# Fitting a minibinder to a GNAT family acetyltransferase

A protein surface that mixes charged and nonpolar side chains poses a double problem: a binder must cover the nonpolar parts while supplying partners for the polar groups it takes out of water. The site considered here is such a surface, assembled from helices, strands and loops of an acetyltransferase (GNAT) family protein from Mobilisporobacter senegalensis.

Target sequence: MINKMKNIEIRVGRNGQDSKSASFIYAMSWKQAFRGIFSEKLLESIHTGFWIDTFNHNHKTKKFDIAIISDNGKDFGACGYGYSRDYNSQDYGEITSIYLLEEYWGKEYGKLLVEFMINQLKEKGCSKIHLWVIEENKRARRFYEKYGLVPSGNKKQLEFKGEVVNELEYVYQESGGH

Starting design, a minibinder of 67 residues: MDVEDMSKLLQELKKDPGITPEEREKLEEIEDLLIDVLSGRPKGDIKEVKERIEEARKFLEKLRARR

In silico complex, binder last:
Amino acid sequence: MINKMKNIEIRVGRNGQDSKSASFIYAMSWKQAFRGIFSEKLLESIHTGFWIDTFNHNHKTKKFDIAIISDNGKDFGACGYGYSRDYNSQDYGEITSIYLLEEYWGKEYGKLLVEFMINQLKEKGCSKIHLWVIEENKRARRFYEKYGLVPSGNKKQLEFKGEVVNELEYVYQESGGH
Amino acid sequence: MDVEDMSKLLQELKKDPGITPEEREKLEEIEDLLIDVLSGRPKGDIKEVKERIEEARKFLEKLRARR
Repeated sequence: MINKMKNIEIRVGRNGQDSKSASFIYAMSWKQAFRGIFSEKLLESIHTGFWIDTFNHNHKTKKFDIAIISDNGKDFGACGYGYSRDYNSQDYGEITSIYLLEEYWGKEYGKLLVEFMINQLKEKGCSKIHLWVIEENKRARRFYEKYGLVPSGNKKQLEFKGEVVNELEYVYQESGGH
Repeated sequence: MDVEDMSKLLQELKKDPGITPEEREKLEEIEDLLIDVLSGRPKGDIKEVKERIEEARKFLEKLRARR
């Protein structure tokens, strides 16, 4: 019997193939994560290439990075990070939502991505880190709370493809004595 | 004209040699806005985003009509 050891790696996306891979993960994850939050019509309009141009632009302009997690070369998760777009200060880092293919849920891989992005943002000089999460996305909110993020009390509305949702700001809070 | 149509028009206008340096700088600002909107991660609240999109739409239409 040949056991193939898991080789979990996280990389920063650099090229068009990385953009294609991340876009596929985002598109598949949206269909699973947002059922009941966005309409079925909206979710069906999100093809696997929906974010390719966005990721290519962010790579070219260096405005946001995409972290991609893989299992022996099979990409299964992705998330974005960079300087916050909401605060006019490079002290603020921002993390986008984490997306994993469904078969990789519940195995702590999201934690690895969060830790990676926090470390990357600290290396960029960010002392404060935040994200926006859709209020109705209870799975994502429980995940972020489990791994050290807390609601700040700030809210905003997002309109996406004609549909409106509320978003809550979560902030990273380091435990004392770390 | 929706945001996807605006993005397509913007890419066409960036290739137009008649675009002044000031207009090109504005097109780059609009491109950043549209990328954020299309990705579902726009800066600011819904009212601010709608205002910036409308301002961008007017600018793109003005340049298109001039061609």

All structures and binding outcomes described here are computational predictions, not laboratory measurements.

In the starting complex, the binder's second helix lies against the target's Trp51, Thr54 and His57, with acidic side chains reaching toward Lys63 and Arg85. The binder loop that follows passes the target's Arg85 and leads into the third helix, which meets the target strand running from Lys156 to Phe160. Each trial makes one replacement in the reference, meaning the best design so far, which at first is the starting design.

## The third helix and the target strand

Trial 1 makes the replacement Lys50→Arg in the binder's third helix, and the modelled interface improves. Lysine forms a salt bridge with the target's Glu159, and arginine keeps the same partner. The contacts alone therefore do not explain the gain, although arginine's flat guanidinium group is well shaped to meet a carboxylate and may pair with it more favorably. Arg50 is carried forward into the new reference.

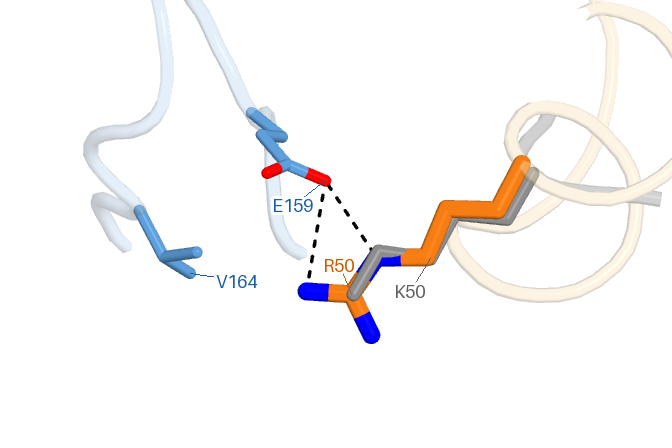
Lys50→Arg beside the target's Glu159 and Val164, with the old side chain gray, the new one orange and the target's residues blue. In every panel, a dashed line is a polar contact in that particular model; the discussion ignores those that don't recur across predictions.

In trial 2, Arg50→His underperforms the reference in silico. The salt bridge to Glu159 disappears, and histidine finds no lasting contact with the target. Elsewhere, the binder's Arg41 comes close to the target's Lys156, another positive charge. Histidine is shorter than either lysine or arginine and mostly uncharged at neutral pH, which suggests that position 50 needs both reach and positive charge. Arginine stays.

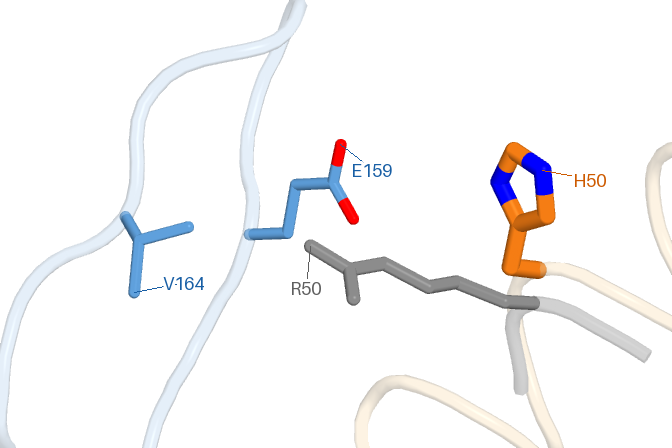
Arg50→His, shown with the target's Glu159 and Val164.

## The connecting loop and the first helix

Trial 3 places Lys43→Glu in the binder's loop, giving a design that is less likely to bind, by the model. The lysine only grazes the target's Arg85 and Asn88, yet with glutamate the complex has no reliably predicted arrangement. An acid might seem a natural neighbor for Arg85, but the same target loop also carries Asp86, so repulsion is one possibility. Without a dependable structure the cause remains open, and Lys43 is retained.

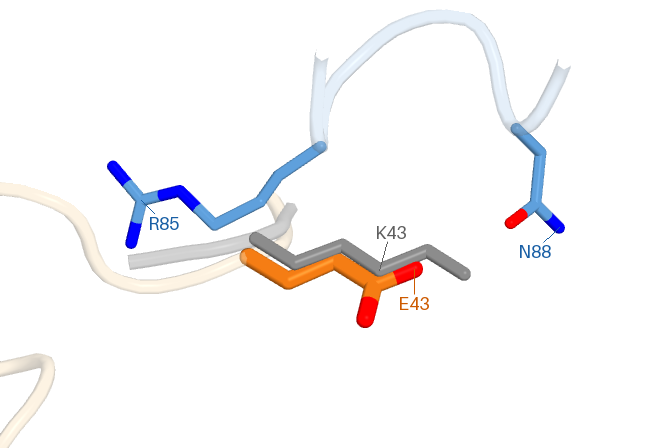
Lys43→Glu near the target's Arg85 and Asn88.

With Glu4→Asp in the binder's first helix, trial 4 leaves computed binding essentially unchanged. Glutamate forms a salt bridge with the target's Lys161, whereas aspartate, shorter by one methylene group, makes no consistent target contact. This bridge apparently contributes little, as is common for ion pairs exposed to water. The reference keeps Glu4.

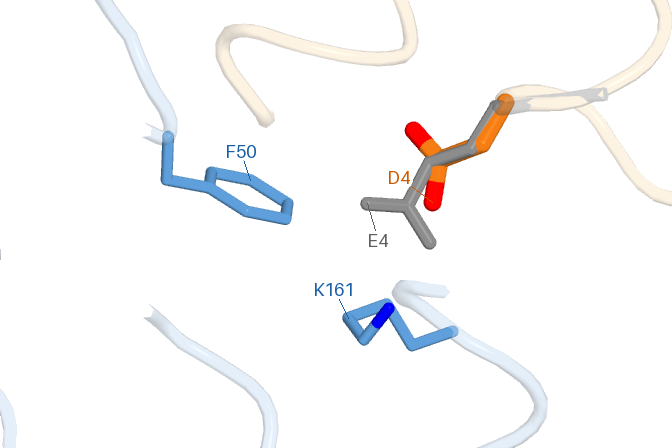
Glu4→Asp with the target's Phe50 and Lys161.

Trial 5 introduces Arg41→Leu in the binder's loop, and the modelled interaction gets weaker. Arg41 has a mixed environment. It forms salt bridges with the target's Glu94 and Glu167, hydrogen bonds to the backbone of Trp132, and shares a backbone hydrogen bond with Arg85. It also rests against Arg85, bringing like charges together.

Leucine removes that repulsion and lies against Arg85 and Thr96, but all the polar interactions are lost. Nonpolar contact seems to be poor compensation in so polar a setting, and the replacement is dropped.

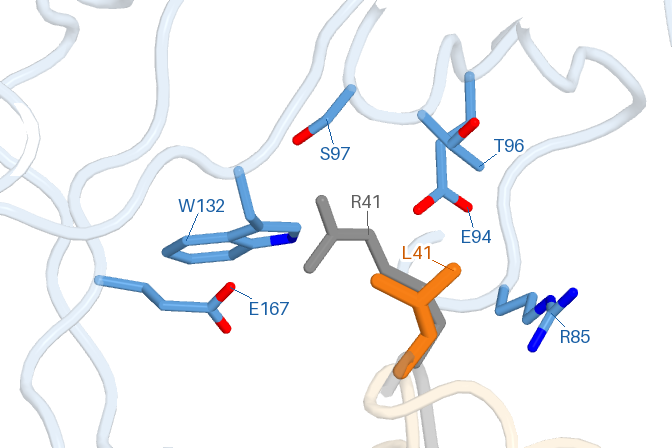
Arg41→Leu among the target's Arg85, Glu94, Thr96, Trp132 and Glu167.

## The second helix and its surroundings

The replacement in trial 6 is Ile35→Val, in the binder's second helix, and it outperforms the reference in silico. Both side chains nestle against the target's Thr54 and His57, and the binder's Glu31 now gains a hydrogen bond to His57. Valine keeps isoleucine's branch at the beta carbon but is one carbon smaller. A plausible reading is that it fills the available space while allowing the two helices to settle together more comfortably. Val35 joins Arg50 in the reference.

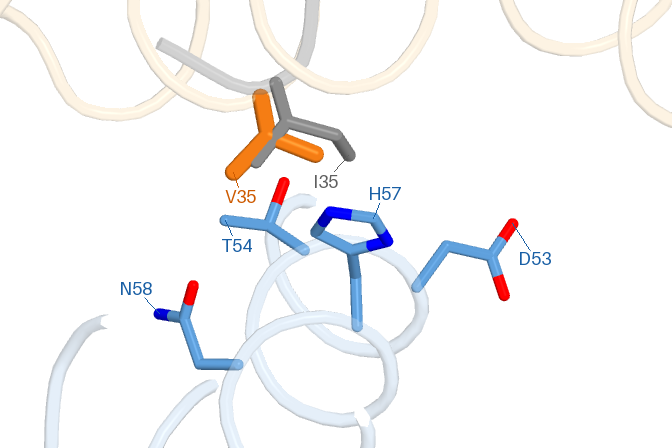
Ile35→Val facing the target's Asp53, Thr54, His57 and Asn58.

Trial 7 applies Arg41→Leu to this Val35 reference, and computed binding goes down. Here the arginine lies against the target's Phe64 and Arg85, still close to the latter's charge, and forms a salt bridge with Glu94. Leucine touches Phe64, Arg85 and Thr96 but cannot pair with the acid. The same result in two backgrounds strengthens the inference that a purely hydrocarbon side chain is a poor match for this position. Arg41 remains.

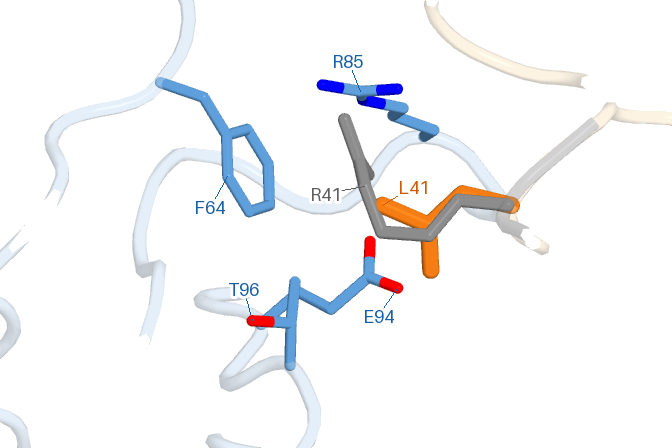
Arg41→Leu with the target's Phe64, Arg85, Glu94 and Thr96.

In trial 8, Ile46→Glu in the binder's third helix makes the modelled interface deteriorate sharply. Isoleucine covers the target's Gln157, Glu159 and Val164, while the glutamate variant cannot be placed on the target with confidence. The replacement exchanges a nonpolar side chain for a negative charge next to Glu159, so lost packing and repulsion are both plausible causes. Ile46 is kept.

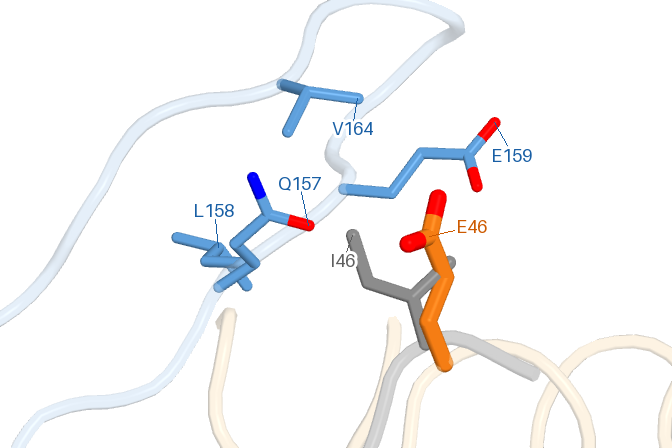
Ile46→Glu beside the target's Gln157, Leu158, Glu159 and Val164.

Trial 9 reverses a charge in the second helix with Glu31→Lys, and the design performs about as well as the reference in silico. Glutamate both rests on the target's His57 and hydrogen bonds to it. Lysine preserves the packing and trades the hydrogen bond for a salt bridge with the target's Asp53. Either charge can apparently find a partner here, and with no clear advantage to lysine, Glu31 stays.

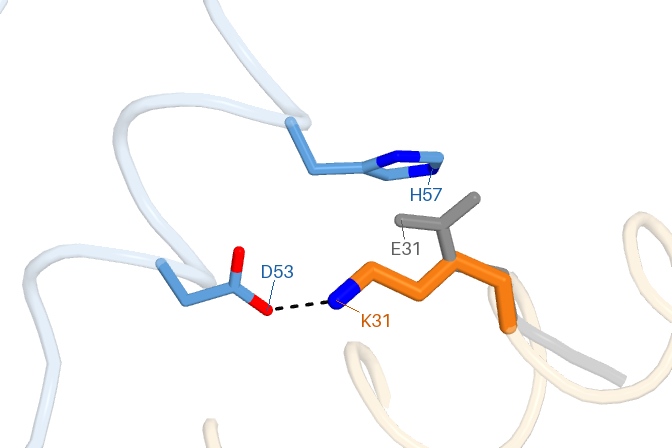
Glu31→Lys near the target's Asp53 and His57.

For Glu31→Ser, in trial 10, the modelled interaction becomes weaker. Serine still hydrogen bonds to His57 but no longer packs against it, and the binder's Glu4 loses its salt bridge with the target's Lys161. That bridge seemed dispensable in trial 4, so the lost packing is the likelier cause. Glutamate and lysine both have methylene groups to lay against the histidine ring, which suggests that length matters more here than this particular hydrogen bond. Serine is not adopted.

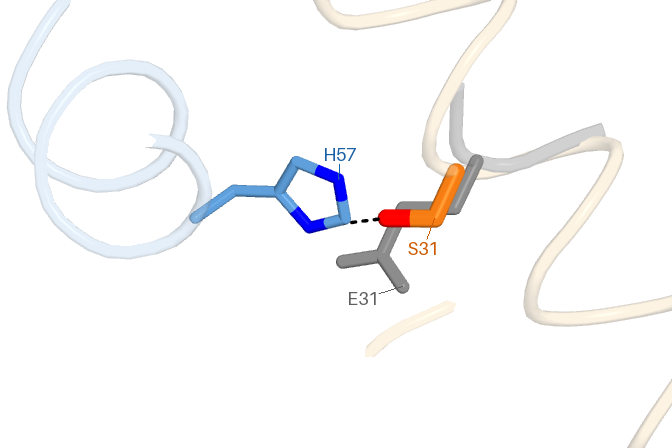
Glu31→Ser next to the target's His57.

Trial 11 tests Val35→Leu, which is less likely to bind than the reference, according to the model. Valine sits on the target's Thr54 and His57. Leucine keeps His57 but contacts Asp53 in place of Thr54, and the hydrogen bond between the binder's Glu31 and His57 is lost. Leucine is larger than valine and branches farther from the backbone, so it may be pushed away from the space over Thr54. Valine, the smallest of the three residues compared here, is retained.

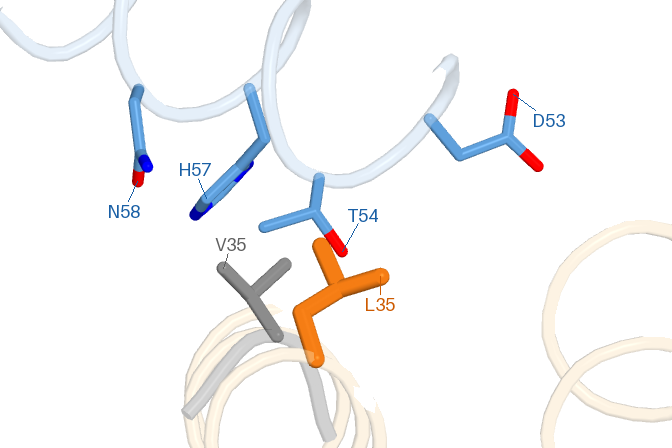
Val35→Leu against the target's Asp53, Thr54, His57 and Asn58.

## The loop and the start of the third helix

Trial 12 makes the replacement Ile46→Asp, and computed binding falls steeply. In place of isoleucine's packing on the target's Gln157, Glu159 and Val164, there is again no trustworthy model of the complex. Acids of two different lengths now give the same result, pointing to their shared carboxylate, close to Glu159, as the probable difficulty. The reference is unchanged.

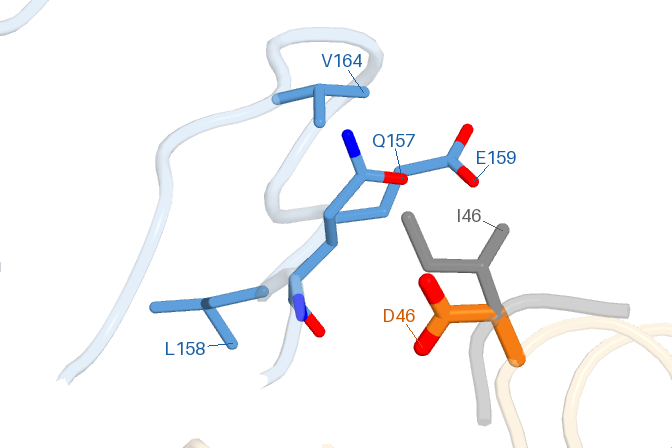
Ile46→Asp with the target's Gln157, Leu158, Glu159 and Val164.

In trial 13, Arg41→Asn in the binder's loop outperforms the reference in silico by a wide margin. Arginine packs against the target's Phe64 and Arg85 and pairs with Glu94, at the cost of holding its charge near that of Arg85. Asparagine gives up these contacts and hydrogen bonds to Arg85 through both side chain and backbone.

The second helix also changes its contacts. The binder's Asp32 now packs against the target's Lys63, Asp36 forms a salt bridge with that lysine, and Ser39 gains a backbone hydrogen bond to the target's Trp51. Meanwhile the binder's Glu4 leaves Phe50 and Lys161, and Glu31 loses its hydrogen bond to His57.

Removing the positive charge cannot be the whole explanation, because leucine does that too. The likely advantage of a small, neutral amide is that it turns Arg85 from a repelling neighbor into a hydrogen-bonding partner. Asn41 is carried forward with Val35 and Arg50.

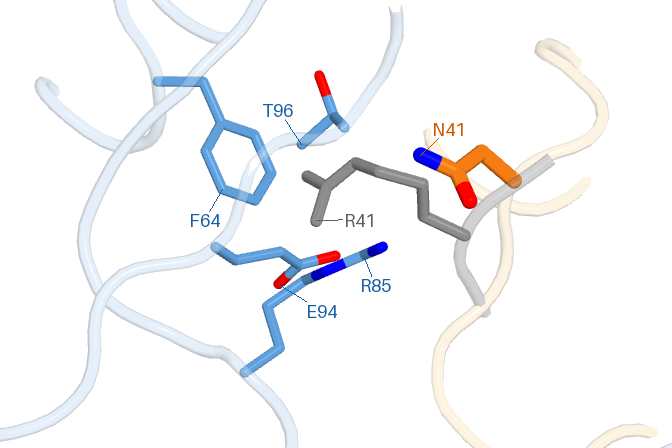
Arg41→Asn among the target's Phe64, Arg85, Glu94 and Thr96.

Lys43→Val, the replacement in trial 14, leaves the modelled interaction about as strong as before. In this reference, lysine lies along the target's Arg85 and hydrogen bonds to its backbone. Valine gives up that bond but touches both Arg85 and Asp86. A positive charge therefore appears unnecessary at position 43, although glutamate was unfavorable in an earlier background. Lys43 stays.

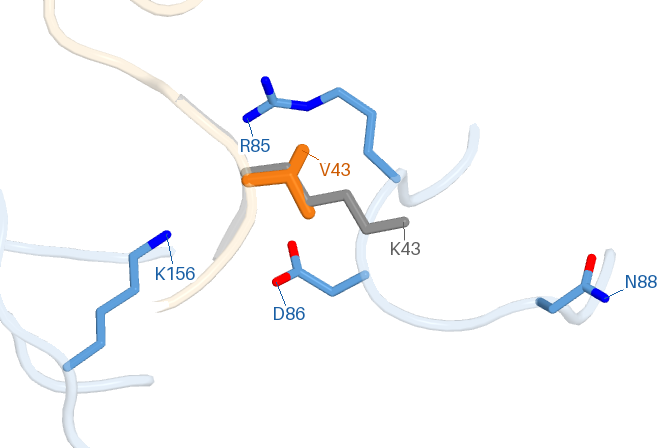
Lys43→Val near the target's Arg85, Asp86, Asn88 and Lys156.

Trial 15 brings in Ile46→Arg, with no appreciable change in computed binding. Arginine preserves the main-chain hydrogen bond to the target's Gln157 and the packing on Gln157, Glu159 and Val164, and it adds a salt bridge with Glu159. Its long aliphatic stem can apparently substitute for isoleucine, while the new ion pair may only repay the cost of taking a charge out of water. Since this position tolerates a positive charge, the losses with glutamate and aspartate probably owe much to their negative one. The reference keeps Ile46.

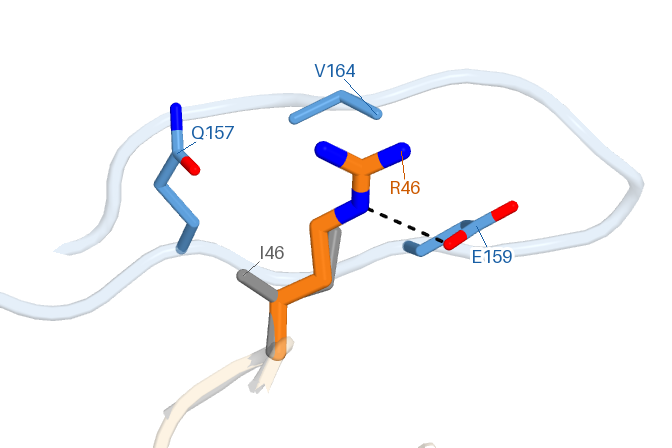
Ile46→Arg beside the target's Gln157, Glu159 and Val164.

With Gly40→Phe in the binder's loop, trial 16 sees the modelled interface deteriorate. Glycine only brushes the target's Leu158 and Phe160, whereas phenylalanine reaches a hydrophobic cluster of Trp30, Phe38, Ile134, Leu158 and Phe160. However, the binder shifts on the target. Its Glu4 gains contacts with His47 and Phe50, and Glu31 regains its hydrogen bond to His57, but Asp32 stops packing on Lys63 and Ser39 loses its hold on both Trp51 and Thr54.

The ring seems to be accommodated at the expense of the second helix's fit, and the loop may also need backbone angles that glycine adopts more easily. Gly40 is retained.

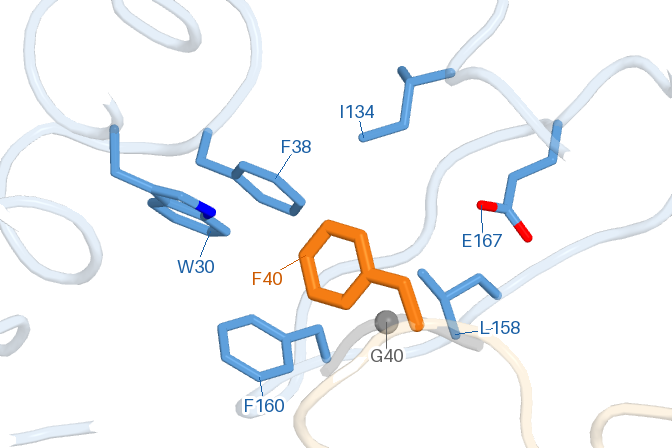
Gly40→Phe, with the old binder laid onto the new pose, among the target's Trp30, Phe38, Ile134, Leu158, Phe160 and Glu167.

## The assembled interface

The best design overall is the one from trial 13, which differs from the start by Ile35→Val/Arg41→Asn/Lys50→Arg. It far outperforms the starting design in silico, and its interface is predicted with confidence.

Final design: MDVEDMSKLLQELKKDPGITPEEREKLEEIEDLLVDVLSGNPKGDIKEVRERIEEARKFLEKLRARR

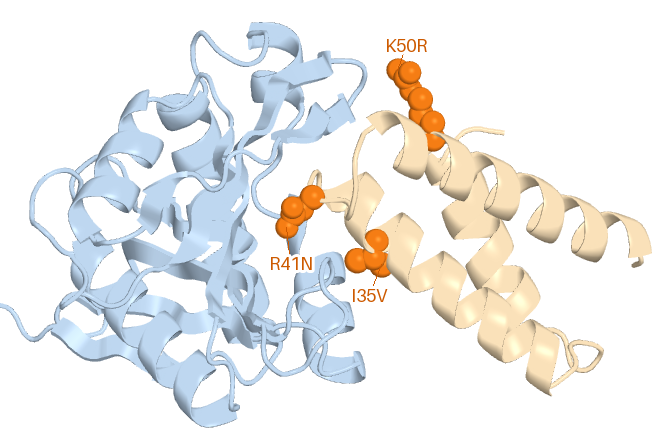
The whole final complex, with the target pale blue, the binder pale orange and the side chains that differ from the start shown as orange spheres.

Against the target's Thr54 and His57, the predictions favor a compact, branched side chain at binder position 35, with valine ahead of isoleucine and leucine. Position 31 does best with a side chain long enough to rest on His57, of either charge. The binder's Asp32 and Asp36 pair with the target's basic residues, Asp32 with Lys63 and Asp36 with both Lys63 and Arg85, while Ser39 meets Trp51 and Thr54. These last three binder positions were not varied, so their importance is inferred from structure alone.

Beside the target's Arg85, the predictions favor a small, neutral hydrogen-bonding residue at position 41, asparagine being preferred to arginine and leucine faring poorly. Position 43 accepts lysine or valine, and glycine is preferred to a bulky ring at position 40. Along the target strand, the binder's Pro42, Asp45 and Ile46 make hydrogen bonds involving the main chain with Lys156 and Gln157. Position 46 needs a side chain that can cover Gln157, Glu159 and Val164, as isoleucine and arginine do, and position 50 a long positive one, preferably arginine, to reach Glu159.

The predictions argue most strongly against an acid at position 46. They also disfavor glutamate at 43, serine at 31, histidine at 50, and added hydrophobic bulk that displaces the second helix from its contacts.